# Redesigning a minibinder for an ancillary SecYEG translocon subunit

Our target, from Succinivibrionaceae, is an ancillary SecYEG translocon subunit, or possibly one domain of it: MDVLTDDHEREEAVKKWWHEYWKPLTLGVVIALAGLLGWRQYQNYQLEAHQEQAYAVFQIQLQLQQHGAAALPQAEEYMQQNEDVFGSVLALDAAAVQIANRDYEGAAKSIDFVKKNGGELLMPSAVLTEARLLNQSGKPADALKVLDSLSNKAYAAEAYEVRGDIELSQGNREAARDAYDKAIKELQGRDMPVSPILLMKFDDVIAAGDSPAYILSLPEDAQEALKAQQQ

Our starting binder is: MSEEILAFLKFAAIYRARAALQRLSDALEELIEKGDLSPEERRRAEEAFYAESARIRRMLREFLDAIDRDDREEIDFLAHRFGLTGF

In silico complex, binder last:
């Protein structure tokens, strides 16, 4: 009696379990798989859209690099349609081209576009570009003031180089040398290569008895050994 | 930093690294064709090419890793070095 009742109760519990849990479990698995598949498709769509956006910006940057001012209309058309960080990347490149071509009004508008639309990512580059604009348009004191407002450590080496360029344009060779030396040392402190152009700028402003740029590009221990030899 | 901006930085860095590697490859090919190099000079040029190629790929990997971690300070530094915030 009890054994038959217990076996029947176990069989009915198993059947109840199949009906109560099998359909919800199967449906739950199907929903989870559909959600995972939908999430993967959404991620793939997002990835492709981001690729196309980055490629479009890269192509216009390449045109500006190859053709200079002739490519400005293409950059400006993109900026009109993209008042965001992506348009601001092009506005930085446009500003550099405009400064190189002495279009200071155009450069000021491009820099303003970056300040409005570029966010925290691009603000340091906008400040550096503004400093170059101010210096080349005859306002070096304002250029140095703008540089002093820049606190982003990722841009310290470039800020020192820009400062050196401004000081040199004013004939302040000692201040320019000090700025370029700091730029070189900042890159060395991060174990980053120092550009040949920065080394050339420093060599143009060294004084008698100063270490030339090729010495400063050496590891710290090699620099100390060579300095000891010169004494 | 928004996912959209991070994705842009990732693909922009990849495109710039590919362009740099292509320019390096083209420069080596021109040197070999027009340089009248001795076998030793050719070997040294090829070794310099592979070393610089490895450096570019290592920098790209470091940047992509910084983006995946959302390491803002490293992203700012490397984005500038990749020319993503100006040329």

Every structure and binding outcome here is a computed prediction, not a measurement.

## 1. Tyrosine in place of Asp76

We compare each variant with its parent, the best design so far. We begin with tyrosine in place of Asp76, which sits in the binder's third helix and hydrogen-bonds to the target's Asn152.

The model predicts impaired binding, so we keep the starting design. It cannot place this variant with confidence. A bulky ring is probably a poor substitute for a short carboxylate beside this polar loop residue.

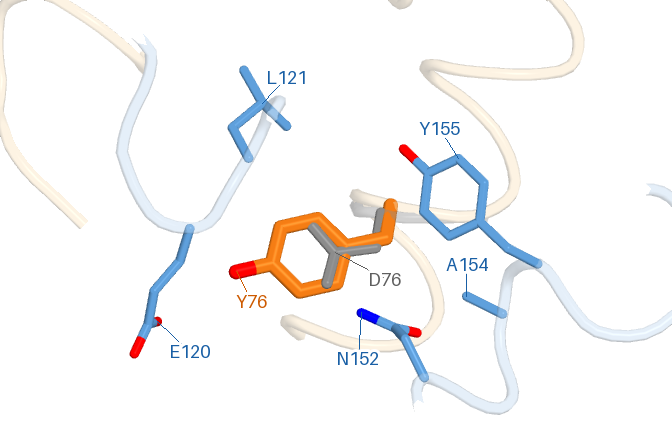
Tyrosine in place of Asp76 near the target's Asn152, Ala154 and Tyr155, with the old side chain gray, the new one orange and target residues blue. Throughout, dashed lines are the polar contacts of just the one model drawn; some don't hold up in repeat predictions, and the text doesn't count them.

## 2. Leucine in place of His80

Now consider leucine in place of His80, one turn along. The histidine rests against the target's Tyr155 and Glu158, and hydrogen-bonds to the latter.

Our model estimates that this boosts binding, and the variant becomes the parent. Leucine keeps both neighbors without the hydrogen bond. The binder's Arg81 meanwhile gives up a hydrogen bond to the target's Pro193 backbone and forms a salt bridge with Glu158. Perhaps leucine suits the tyrosine ring while freeing the glutamate for a charged partner.

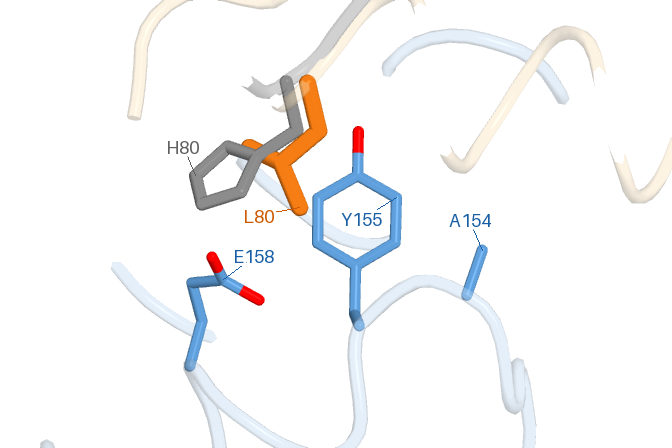
Leucine in place of His80, beside the target's Ala154, Tyr155 and Glu158.

## 3. Arginine in place of Glu4

Over in the first helix, we put arginine in place of Glu4, which lies against the target's His50 and Phe86.

The modelled variant plausibly binds about as well, and the parent stays. However, it docks differently, and arginine finds no lasting partner. So we cannot conclude that the original arrangement tolerates this charge reversal.

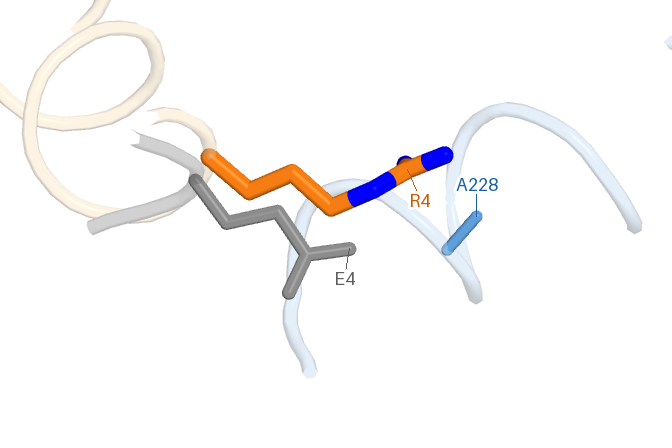
Arginine in place of Glu4, with the old binder laid onto the new pose and the target's Ala228 drawn.

## 4. Glutamate in place of Arg58

Next comes glutamate in place of Arg58, a second-helix residue with no consistent target contact.

The predicted consequence for complex formation is a loss, so we leave it behind. Glutamate makes no lasting contact either, yet the binder shifts. Its Phe8 leaves the target's Val57, and its Phe11 trades the target's His50 for Ala54, Tyr55 and Phe58. The effect seems indirect, and the contacts do not reveal its cause.

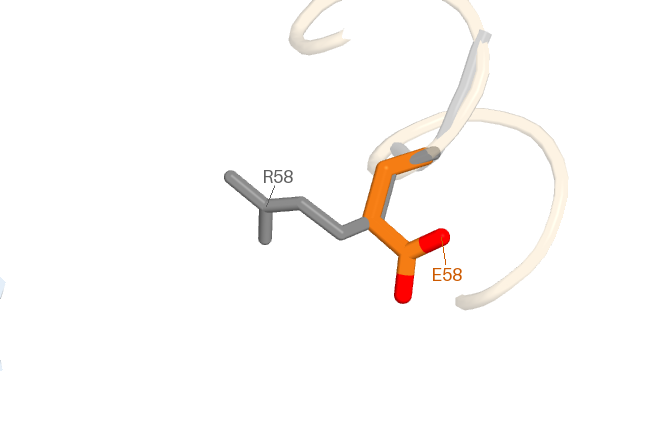
Glutamate in place of Arg58, with the old binder laid onto the new pose and no target residue close enough to draw.

## 5. Leucine in place of Arg81

Back in the third helix, we try leucine in place of Arg81, which pairs with the target's Glu158 and leans on Met192.

The predicted outcome is a large loss of affinity, and arginine stays. No reliable docking emerges. Leucine could offer the methionine a nonpolar surface, but it likely lacks both the reach and the charge that the glutamate calls for.

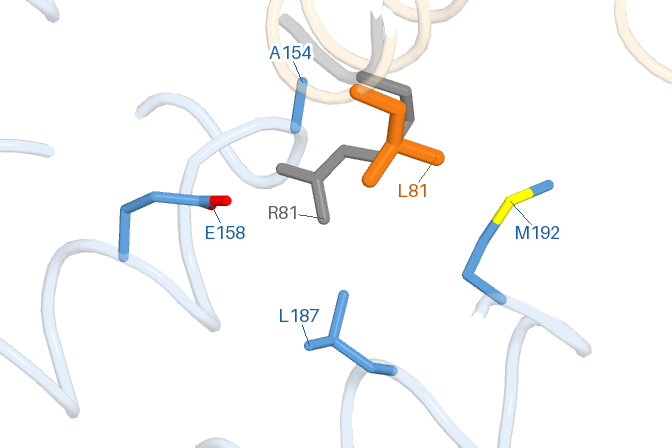
Leucine in place of Arg81, with the variant laid onto the earlier pose beside the target's Glu158, Leu187 and Met192.

## 6. Valine in place of Leu80

What about valine in place of Leu80, the third-helix residue lying against the target's Tyr155 and Glu158?

The binder's predicted hold is essentially unchanged, so we retain leucine. Valine touches the same residues, though the binder moves somewhat. This suggests that nonpolar character matters more here than exact length.

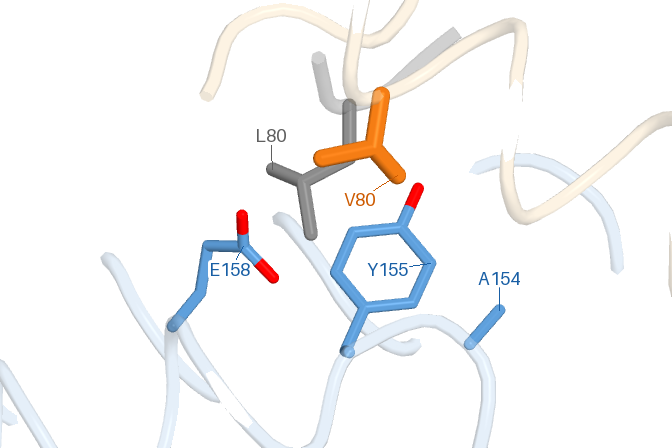
Valine in place of Leu80, beside the target's Ala154, Tyr155 and Glu158.

## 7. Methionine in place of Glu4

We return to the first helix with methionine in place of Glu4, the neighbor of the target's His50 and Phe86.

The model reports severely impaired binding, and the parent stands. The variant has no trustworthy placement. Although methionine often suits aromatic neighbors, this spot near the helix's start may need a polar tip.

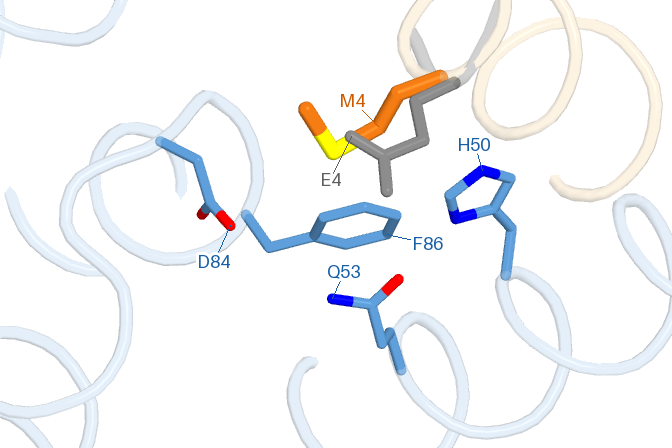
Methionine in place of Glu4, near the target's His50, Gln53, Asp84 and Phe86.

## 8. Methionine in place of Phe11

Two turns along, we put methionine in place of Phe11, whose ring meets the target's helix at Leu47 and His50.

Our model estimates no real change in binding, and we keep phenylalanine. The binder shifts, leaving methionine just grazing the target's Ala54. The ring's contacts appear replaceable, perhaps because the shift compensates.

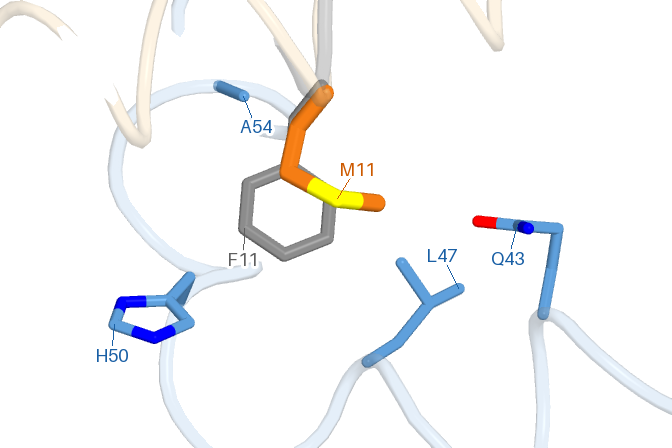
Methionine in place of Phe11, with the old binder laid onto the new pose near the target's Leu47, His50 and Ala54.

## 9. Isoleucine in place of Phe77

Now take isoleucine in place of Phe77. This third-helix ring nestles against the target's Ala154, Arg190 and Met192.

By prediction, the variant binds far worse, so the ring stays. The model cannot settle on a complex. Being hydrophobic is apparently not enough: a short, branched side chain probably cannot span these residues as a flat ring does.

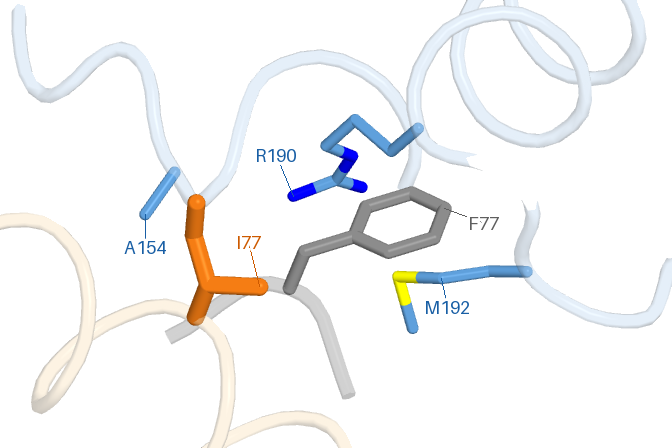
Isoleucine in place of Phe77, beside the target's Ala154, Arg190 and Met192.

## 10. Leucine in place of Glu4

Here we have leucine in place of Glu4, again where the first helix meets the target's His50 and Phe86.

The computed consequence for complex formation is a large loss, and we keep glutamate. As with methionine, the placement is uncertain. Both nonpolar replacements fare much worse than arginine, which hints that polarity matters, although arginine's different docking clouds the comparison.

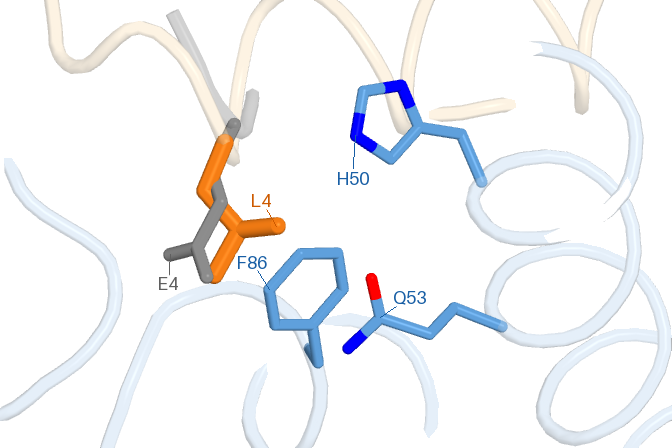
Leucine in place of Glu4, near the target's His50, Gln53 and Phe86.

## 11. Methionine in place of Ala12

Further along that helix, we try methionine in place of Ala12, which has no regular contact with the target.

The predicted outcome is a gain of affinity, giving us a new parent. Methionine reaches the target's Ala54, Val57 and Phe58, and the binder's Tyr15 gains a hydrogen bond to the target's Gln51. The longer, flexible side chain likely covers hydrophobic surface that alanine cannot reach.

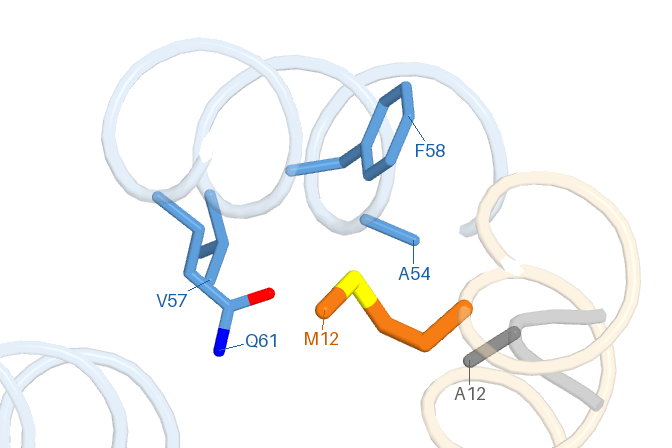
Methionine in place of Ala12, beside the target's Ala54, Val57, Phe58 and Gln61.

## 12. Tyrosine in place of Ala19, glycine in place of Phe87

This variant combines tyrosine in place of Ala19 with glycine in place of Phe87. The first-helix alanine touches the target's Phe58, while the phenylalanine, at the binder's tail, rests on the target's Glu158 and Val162.

The predicted hold is stronger, and both mutations carry forward. Tyrosine keeps Phe58, adds Leu62 and hydrogen-bonds to Gln66, while glycine makes no lasting contact. Elsewhere, the binder's Arg72 bonds to the target's Glu120 backbone, and its Phe77 reaches the target's Leu187. Wider hydrophobic coverage or a less crowded tail could each help, but we cannot separate them.

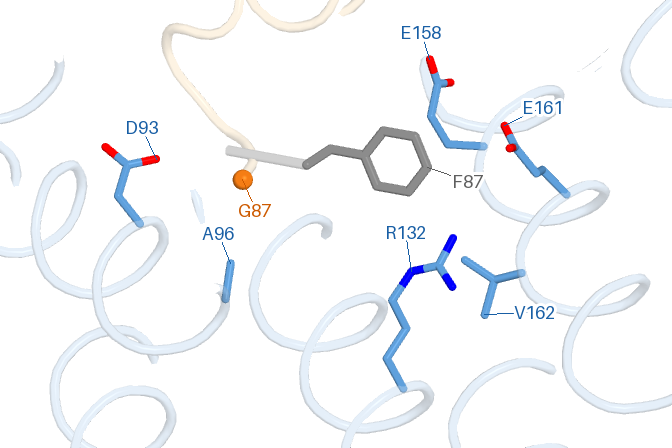
Glycine in place of Phe87, near the target's Asp93, Ala96, Glu158 and Val162.

## 13. Isoleucine in place of Leu84

In the binder's closing loop, we put isoleucine in place of Leu84, which only brushes the target's Gln61 and Val89.

The model predicts improved binding, so this becomes the parent. Residue 84 now hydrogen-bonds through its backbone to Gln61, while the binder's Leu9 and Thr85 lose touch with the target's Leu121. Isoleucine branches close to the backbone, which may steady the loop in a shape suited to that bond.

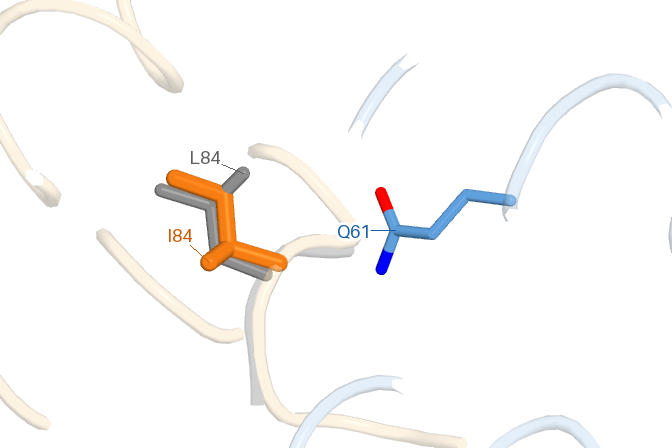
Isoleucine in place of Leu84, beside the target's Gln61.

## 14. Tyrosine in place of Phe11

Consider tyrosine in place of Phe11, whose ring in the first helix now touches the target's Leu47, His50 and Gln51.

Our model estimates much the same binding, and we keep the parent. Tyrosine preserves those contacts, and the binder's Leu9 regains the target's Leu121. The hydroxyl finds no bonding partner, and, as with methionine, this position looks tolerant.

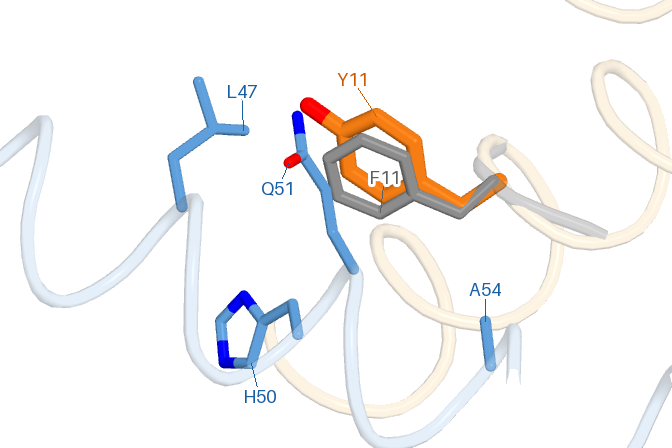
Tyrosine in place of Phe11, beside the target's Leu47, His50, Gln51 and Ala54.

## 15. Glutamine in place of Ala7, aspartate in place of Glu52

Next we pair glutamine in place of Ala7 with aspartate in place of Glu52. The first-helix alanine touches the target's His50, and the second-helix glutamate has no steady partner on the target.

In the model, this variant plausibly binds the same, and neither mutation is kept. Glutamine still touches His50, and aspartate remains unengaged. With no new interaction, there is presumably little to gain.

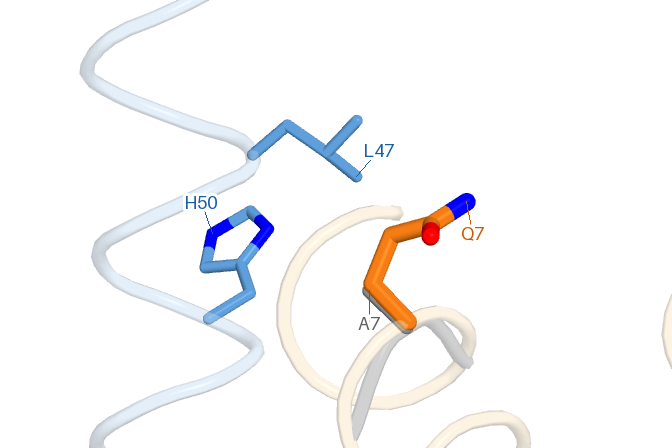
Glutamine in place of Ala7, near the target's Leu47 and His50.

## 16. Phenylalanine in place of Tyr15, proline in place of Arg61

Now we have phenylalanine in place of Tyr15 and proline in place of Arg61. The first-helix tyrosine lies on the target's Ala54, Tyr55 and Phe58 and hydrogen-bonds to Gln51, including its backbone. The second-helix arginine makes no lasting target contact.

The predicted consequence for complex formation is no real difference, so the parent remains. Phenylalanine keeps the packing but loses the hydrogen bonding, and proline stays out of the interface. The ring seems to matter more than the hydroxyl, though proline, which usually disrupts helices, complicates that reading.

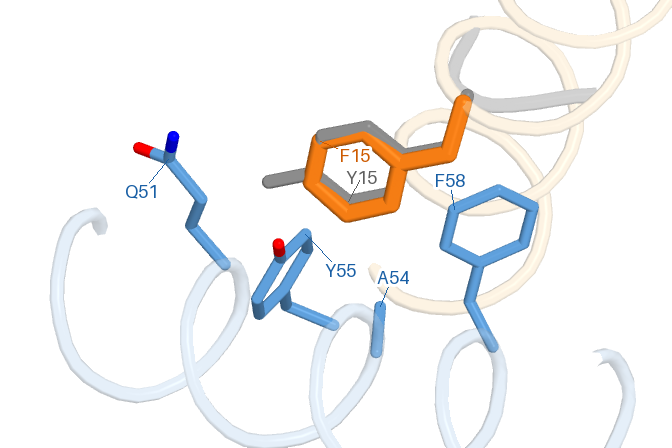
Phenylalanine in place of Tyr15, beside the target's Gln51, Ala54, Tyr55 and Phe58.

## 17. Glutamine in place of Glu4, serine in place of Tyr15

Within the first helix, we combine glutamine in place of Glu4 with serine in place of Tyr15. The glutamate touches the target's His50 and Phe86, while the tyrosine bonds to Gln51 and covers Ala54, Tyr55 and Phe58.

The predicted outcome is a large loss of affinity, and we keep neither. Glutamine retains its neighbors, but serine holds on to Phe58 alone. The binder shifts, its Arg81 leaving the target's Met192 and its Gly83 losing a backbone hydrogen bond to the target's Gln61. The missing ring is a likely cause, but position 4 is sensitive too, so we cannot assign the blame.

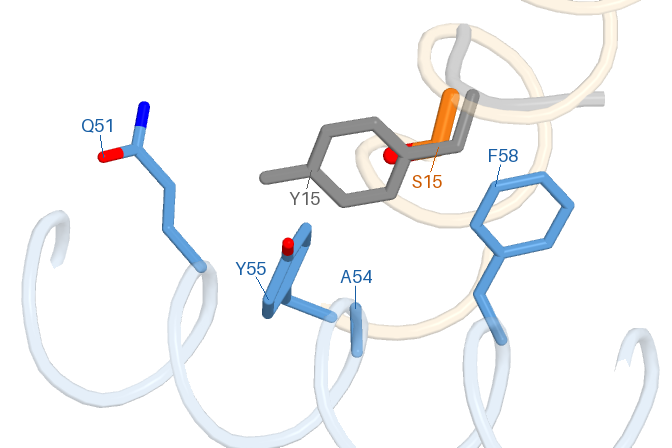
Serine in place of Tyr15, near the target's Gln51, Ala54, Tyr55 and Phe58.

## What this target wants from a binder

The best design is variant 13, carrying Met12, Tyr19, Leu80, Ile84 and Gly87. It is predicted to bind far better than the start, with a confidently modelled interface: MSEEILAFLKFMAIYRARYALQRLSDALEELIEKGDLSPEERRRAEEAFYAESARIRRMLREFLDAIDRDDREEIDFLALRFGITGG

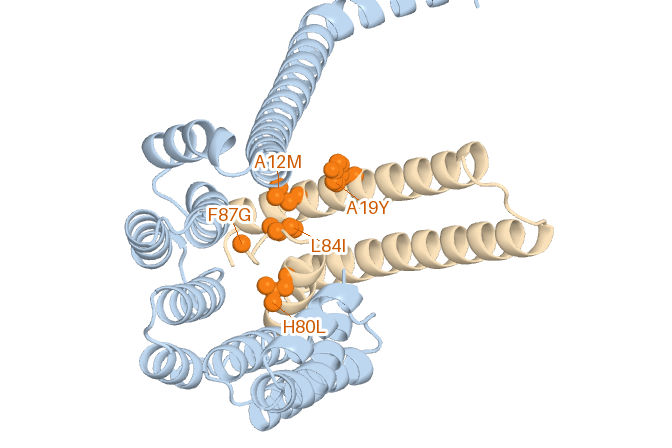
The final complex, with the target pale blue, the binder pale orange and side chains that differ from the start as orange spheres.

Along the binder's first helix, the predictions favor substantial hydrophobic side chains. Phe8, Met12, a ring at 15 and Tyr19 cover the target's helical stripe from Ala54 to Leu62, though Tyr19 is never tested alone. Position 11 is more forgiving.

On the third helix, they favor an aromatic ring at 77, against the target's Ala154, Arg190 and Met192, and leucine or valine at 80, against Tyr155. Around these, charged side chains find polar partners: the binder's Asp76 meets the target's Asn152, and its Arg81, Arg72 and Glu73 pair with the target's Glu158, Glu120 and Arg190, respectively. In the closing loop, isoleucine is favored at 84, with the backbone bonding to the target's Gln61.

The predictions argue against methionine or leucine at 4, tyrosine at 76, isoleucine at 77, leucine at 81 and glutamate at 58, and they counsel caution about shrinking the ring at 15. Overall, they favor covering the target's nonpolar surface while preserving the charged side chains around it.